Student: The target is a DUF2442 domain-containing protein from Pseudomonas viridiflava: MDSITEQDIAKAEGRMNERLKTGPYAVEAHYDRRVSRIIIVLNSGVELAIPPGSVEGLSDVRPDQLDNIEVSPSGLGLHFPELDADLYVPALLEGVLGSHSWMARQLGTKGGA

The starting binder is a nanobody, numbered sequentially rather than by an antibody scheme: EVQVVESGGGLVQPGGSLRLSCAASGFTFGDNDVKLGWYRQAPGNQHERVAQIGFYGSTKYPDSVKGRFTISRDNAKNTGYLQMNSLKSEDTAVYYCAAKDFYSGGTVYWGQGTQVTVSS

Predicted complex (target, then binder):
């Protein structure tokens, strides 16, 4: 088992800090019942509106299960406590709404490396 | 290079206790958005999550272990823990640590597992 060195930690922290400076992250998220959409406010001011049914782990859910969305400290993760589901915020802009295998089933693309 | 490694498993009597550790290398719990979970799998069964600790320290447990198991983490040591009390024979399984690192796009890193055997 390899141990973590101070240089490995510094490299990991440097990569994480660069991600936060150059990429999108959420500053707020909530479920809007009026339009049946998860609303995600990004650091840019752009708002994403995502239907829950299009997201792996969020289909066939009651609206009250979407009320308490947690935004991670960095804004890169969203957690839905009632559903035990997570989203990675930068991937939402690329249309990635689930695991590779789930997305392949939804989009009909061939599965494989 | 990036991995989590479990330790602390072993043979224990019913009613006994064990504390499992999950040491991360190649990434840091630090201020990262890392969620930590413990899973177990007995032969012939699907794996089951037995504990999770989230971004802000909130924890979740299934009814089968609630009140007996406690997940925690020490970010300064880059290590998570599972305290297992009042162990029963049905807790016998291989226990796996899983870390979900949102800085790496939500990648889940799984350990190799540590055996826990509860035998009278």
């Amino acid at each position: 088992m390899d141990s973590i060195t101070e240089q490995d930690i510094a490299k990991a922290e440097g990569r994480m800090n660069e991600r936060l400076k150059t990429g999108p992250y959420a500053v707020e998220a909530h479920y809007d019942r009026r339009v049946s959409r998860i609303i995600i406010v990004l650091n840019s001011g752009v708002e994403l509106a995502i239907p829950p049914g299009s997201v792996e782990g969020l289909s066939d859910v009651r609206p009250d299960q979407l009320d308490n969305i947690e935004v991670s400290p960095s804004g890169l993760g969203l957690h839905f406590p009632e559903l035990d589901a997570d989203l990675y915020v930068p991937a939402l802009l690329e249309g990635v709404l689930g695991s590779h295998s789930w997305m392949a089933r939804q989009l009909g693309t061939k599965g494989g490396a | 290079e990036v991995q989590v490694v479990e330790s602390g498993g072993g043979l224990v009597q019913p009613g006994g206790s064990l504390r499992l550790s999950c040491a991360a290398s190649g990434f840091t719990f630090g201020d990262n958005d890392v969620k930590l979970g413990w899973y177990r799998q007995a032969p012939g069964n699907q794996h089951e999550r037995v504990a999770q600790i989230g971004f802000y320290g909130s924890t979740k447990y299934p009814d089968s272990v609630k009140g007996r198991f406690t997940i925690s983490r020490d970010n300064a040591k880059n290590t998570g823990y599972l305290q297992m009390n009042s162990l029963k024979s049905e807790d016998t399984a291989v226990y796996y640590c899983a870390a979900k690192d949102f800085y790496s796009g939500g990648t889940v890193y799984w350990g190799q597992g540590t055996q826990v055997t509860v035998s009278s």

Where do they meet?

Tutor: Mainly along target residues Glu70 to Tyr88, a stretch of loops and strands that includes the acidic Asp84 and Asp86, with Met16 contributing from a helix. Every structure and outcome here is computed, and none comes from an experiment. Each design is compared with the baseline, the best so far.

Student: If we introduce D33T, should we expect the binder to improve?

Tutor: No, expect a decline. In CDR1, Asp33 hydrogen-bonds to the target's Ser72 and Ser74, including the Ser74 backbone. Threonine yields no reliable pose, perhaps because it cannot replace a carboxylate accepting several bonds. Asp33 stays.

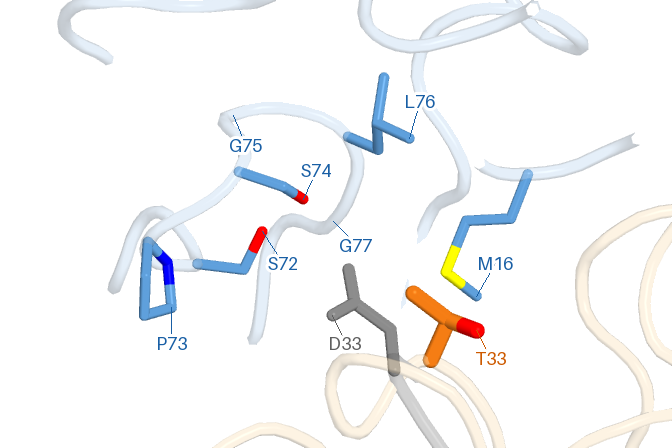
D33T near target Ser72 and Ser74, with the old side chain gray, the new one orange and target residues blue. Dashes in these pictures mark polar contacts in a single prediction; the text follows the consensus of the predictions, so the two can differ.

Student: Which label fits Y103L: beneficial, detrimental or neutral?

Tutor: Beneficial, by a large predicted margin, so it becomes the baseline. Both side chains rest against target Met16 from CDR3, so that contact hardly explains the gain. The interface may settle differently: binder Gln52 and the Phe55 backbone gain hydrogen bonds to the target's Leu83 backbone and Glu70, respectively.

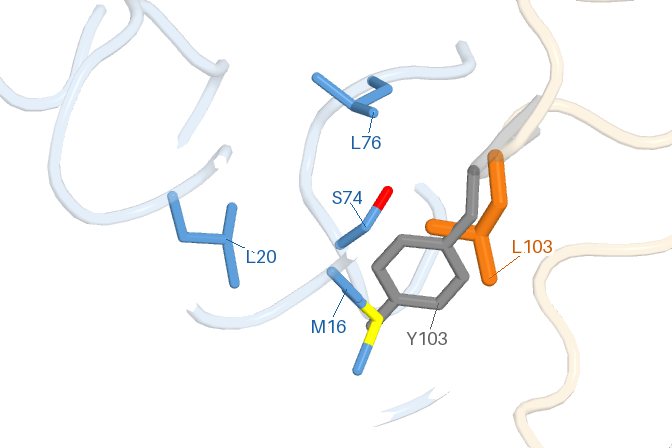
Y103L near target Met16, Leu20 and Leu76.

Student: How would binding shift with K100R+G105F?

Tutor: It is predicted to strengthen, and both mutations carry forward. In CDR3, Arg100 trades lysine's salt bridge with target Asp86 for a bond to its backbone. Phe105 lies against target Tyr88, which glycine only grazes, plausibly burying more nonpolar surface. Binder Lys35 and Tyr39 also engage target Asp84, while Arg49 loses its salt bridge there. Neither mutation can take sole credit.

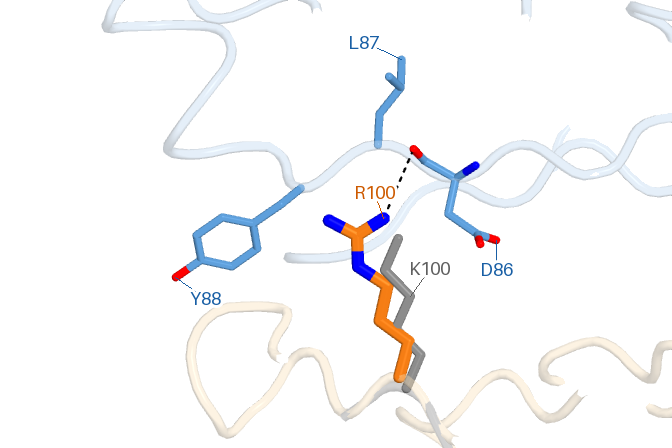
K100R near target Asp86, Leu87 and Tyr88.

Student: Does D33E+S58R reduce the binder's hold?

Tutor: Yes, the modelled hold is reduced, so neither is kept. Glu33 retains the bonds to target Ser72 and Ser74. In CDR2, Arg58 exchanges serine's hydrogen bond to target Glu70 for contact with Pro81 and a salt bridge with Glu82. The longer acid may fit awkwardly, or that exchange may be unfavorable.

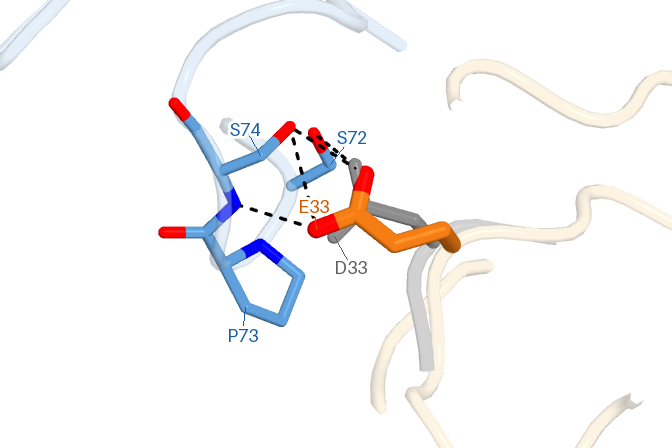
D33E near target Ser72, Pro73 and Ser74.

Student: What is your verdict on K35V+Y56F: help, hindrance or neither?

Tutor: Neither, by prediction, and the baseline stands. Val35 in CDR1 still touches target His79 and Asp86 but lacks lysine's salt bridges to Asp84 and Asp86. Phe56 in CDR2 stays against target Glu70 and Pro73, without tyrosine's bond to the Val71 backbone. Those polar contacts may be dispensable, or opposing effects may cancel.

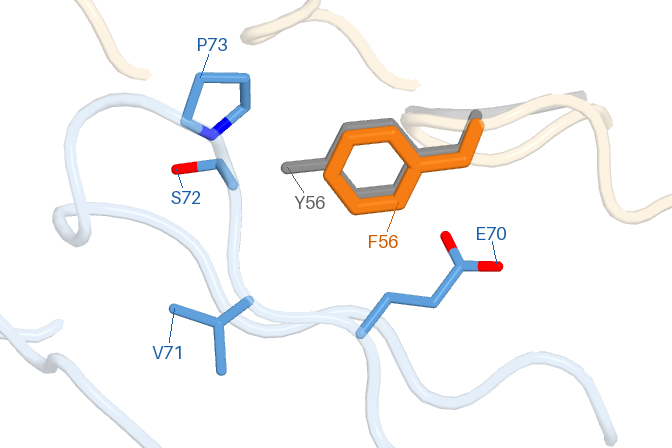
Y56F near target Glu70, Val71 and Pro73.

Student: Would K35T be a gain or a loss?

Tutor: A predicted gain, giving a new baseline. Thr35 also gives up the salt bridges, but hydrogen-bonds to target Asp86 and keeps touching His79. Framework Arg49 recovers its salt bridge with target Asp84. A short polar group may fit better than a lysine competing for that acid.

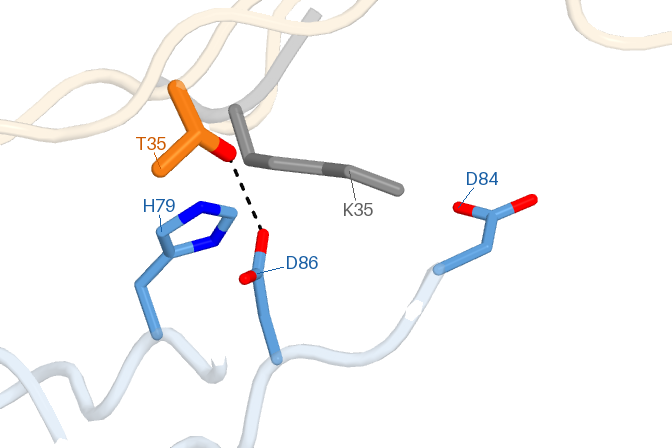
K35T near target His79, Asp84 and Asp86.

Student: Should we expect F55M to improve the binder?

Tutor: No, expect a decline. Phe55 in CDR2 nestles among target Glu70, Val71, Ser72, Gly77, Leu78 and His79. Methionine reaches only Glu70, Ser72 and His79, suggesting that a flexible chain fills this space less well than a ring.

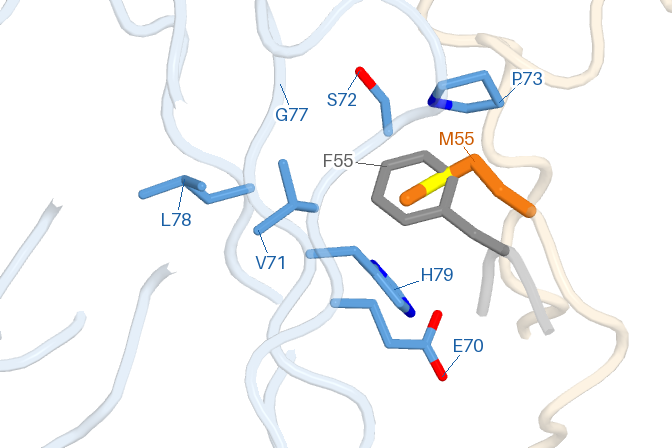
F55M near target Glu70, Ser72, Leu78 and His79.

Student: Is Y56L+F102L beneficial, detrimental or neutral?

Tutor: Strongly detrimental in the predictions. Baseline Tyr56 covers target Glu70, Val71 and Pro73, while Phe102 in CDR3 covers Leu76, Gly77, Asp86 and Tyr88. With both rings gone, the binder cannot be placed with confidence. Lost packing is a plausible cause, but the blame cannot be divided.

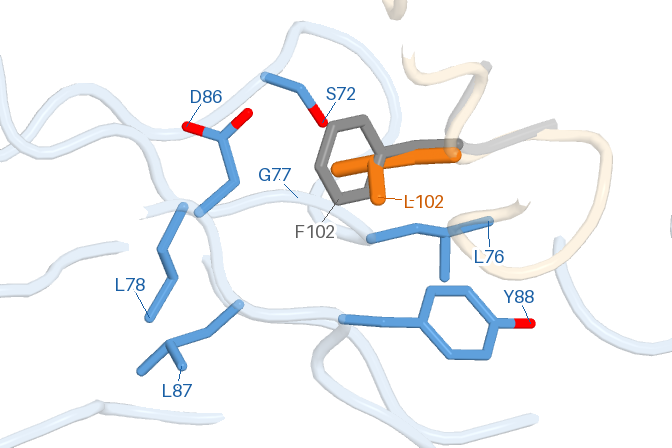
F102L laid onto the earlier design's pose, near target Leu76, Gly77, Asp86 and Tyr88.

Student: How would binding shift with G54A?

Tutor: It is expected to weaken greatly. Gly54 in CDR2 just brushes target Glu70 and His79. Alanine presses on His79 and the pose moves, breaking bonds from binder Tyr39 to target Asp84 and from Gln52 to the Pro81 backbone. New contacts form with target Asp8, Ala12 and Arg15, but the original fit apparently has no room for a methyl.

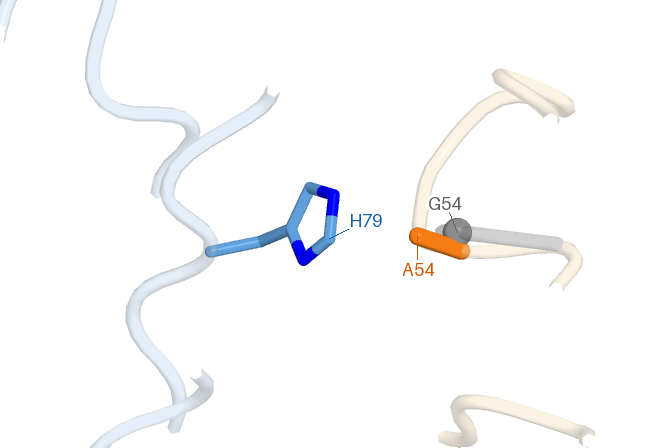
G54A near target His79, with the old binder laid onto the new pose.

Student: Does F102W loosen the hold?

Tutor: Yes, the predicted hold is much weaker. Tryptophan gains target Leu87 but leaves Leu76. Binder Thr35 also loses target Asp86, and Phe55 loses Leu78, so the larger ring seems to disturb its neighbors.

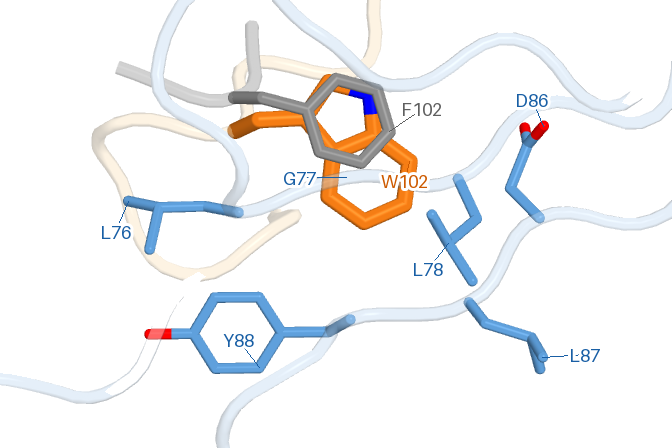
F102W near target Leu76, Asp86, Leu87 and Tyr88.

Student: Is F55L a help, a hindrance or neither?

Tutor: A hindrance, as modelled. Leucine preserves the backbone bond to target Glu70 but misses Val71, Gly77 and Leu78. Being hydrophobic is apparently not enough without the ring's breadth.

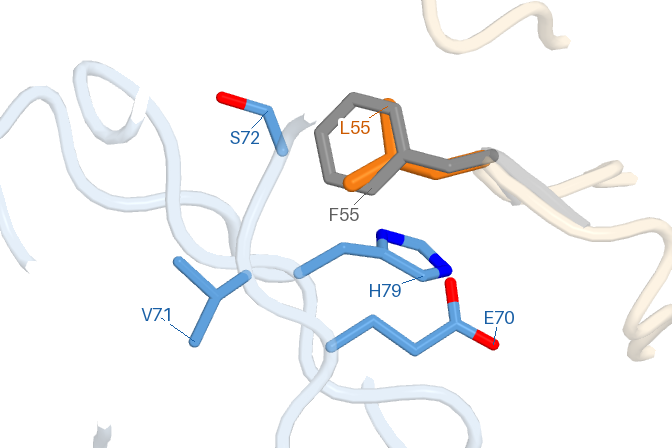
F55L near target Glu70, Ser72 and His79, with the old binder laid onto the new pose.

Student: Would F55T be a gain or a loss?

Tutor: A large predicted loss. Threonine hydrogen-bonds to target Glu70, but of the ring's packing partners only Ser72 remains. This small polar residue probably leaves more space unfilled than methionine or leucine. Phe55 stays.

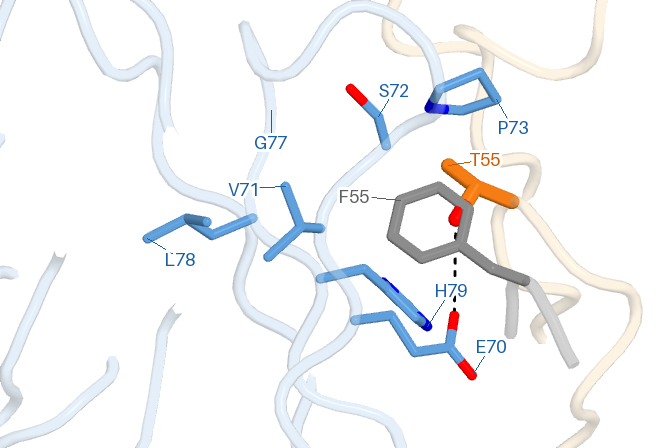
F55T near target Glu70, Ser72 and His79.

Student: If we introduce G54K, should we expect improvement?

Tutor: No, expect a steep decline. No dependable pose emerges, so lysine's contacts are unknown. As with alanine, crowding seems likely where glycine approaches target Glu70 and His79.

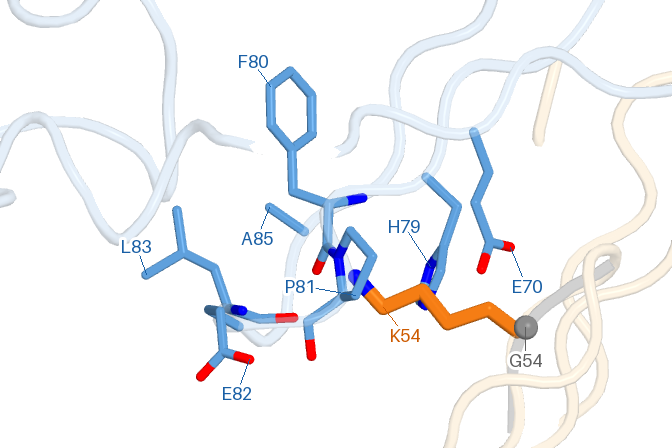
G54K laid onto the earlier design's pose, near target Glu70, His79 and Pro81.

Student: How would you label V34I?

Tutor: Neutral in the predictions, so Val34 stays. Neither side chain makes lasting contact with the target from this CDR1 position, which may be why the extra carbon matters little.

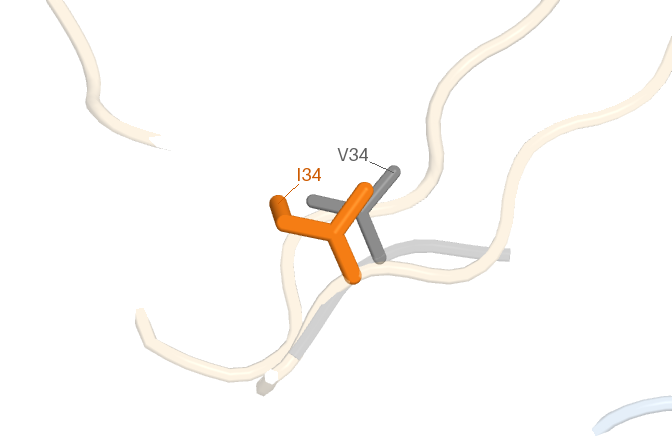
V34I, with no target residue close enough to draw.

Student: How would binding respond to D33N+T35K?

Tutor: It is predicted to weaken sharply. Baseline Asp33 bonds to target Ser72 and Ser74, and Thr35 to Asp86, but this design has no trustworthy pose. Lys35 alone merely restores the previous baseline, so losing the pose points to Asn33. The serine loop probably prefers a charged acceptor to a neutral amide.

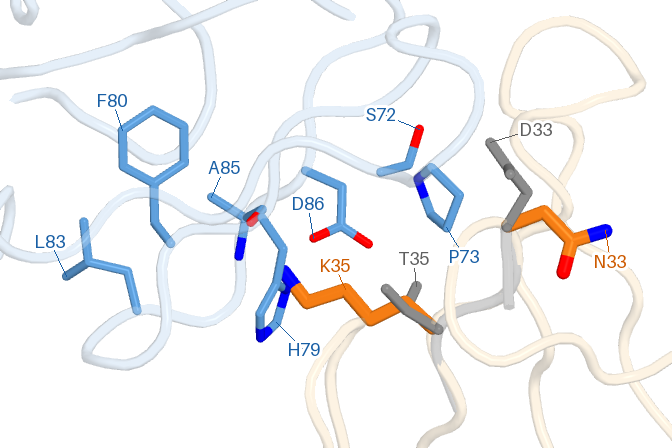
D33N+T35K laid onto the earlier design's pose, near target Ser72, His79 and Asp86.

Student: Does Q52Y reduce the hold?

Tutor: Yes, the computed hold is reduced. Gln52 in CDR2 bonds to the target backbone at Pro81 and Leu83. Tyrosine instead meets His79 and bonds to Asp86, while binder Thr35 loses its packing against both. The ring may be intruding on its neighbor.

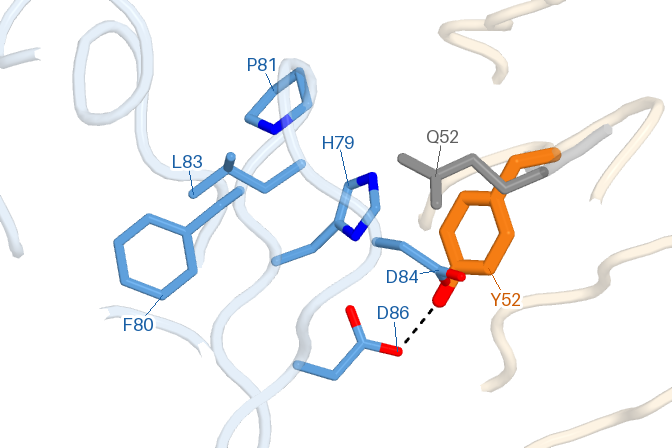
Q52Y near target His79, Pro81, Leu83 and Asp86.

Student: Which design is best overall?

Tutor: K35T+K100R+Y103L+G105F, which has a confidently modelled interface and is predicted to bind far better than the start: EVQVVESGGGLVQPGGSLRLSCAASGFTFGDNDVTLGWYRQAPGNQHERVAQIGFYGSTKYPDSVKGRFTISRDNAKNTGYLQMNSLKSEDTAVYYCAARDFLSFGTVYWGQGTQVTVSS

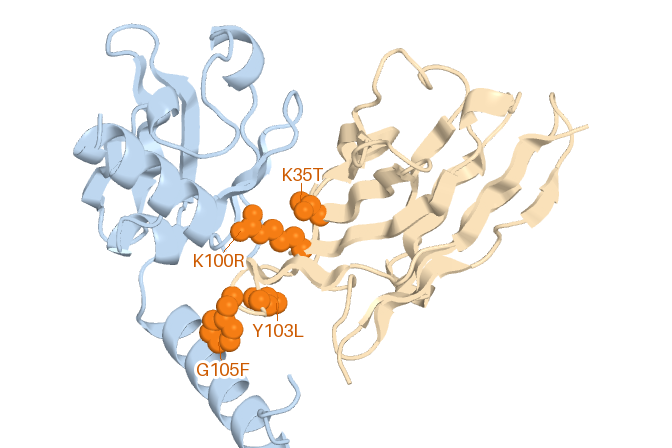
The final complex, with the target pale blue, the binder pale orange and side chains that differ from the start as orange spheres.

Student: What does this target want from a binder?

Tutor: The predictions favor phenylalanine at binder positions 55 and 102, spread across the target's strands, and glycine at 54 beside target His79. Around these they favor closely fitted polar groups: Asp33 for the serine loop, Gln52 for the Pro81 and Leu83 backbone, and Thr35 for Asp86. In CDR3 they prefer leucine to tyrosine at 103, and Arg100 with Phe105 as a pair facing target Asp86 and Tyr88.

They argue against replacing Asp33, adding a side chain at 54, removing the ring at 55, putting bulkier rings at 52 or 102, or swapping both Tyr56 and Phe102 for leucine. Although the site is acidic, fit appears to count for more than added positive charge.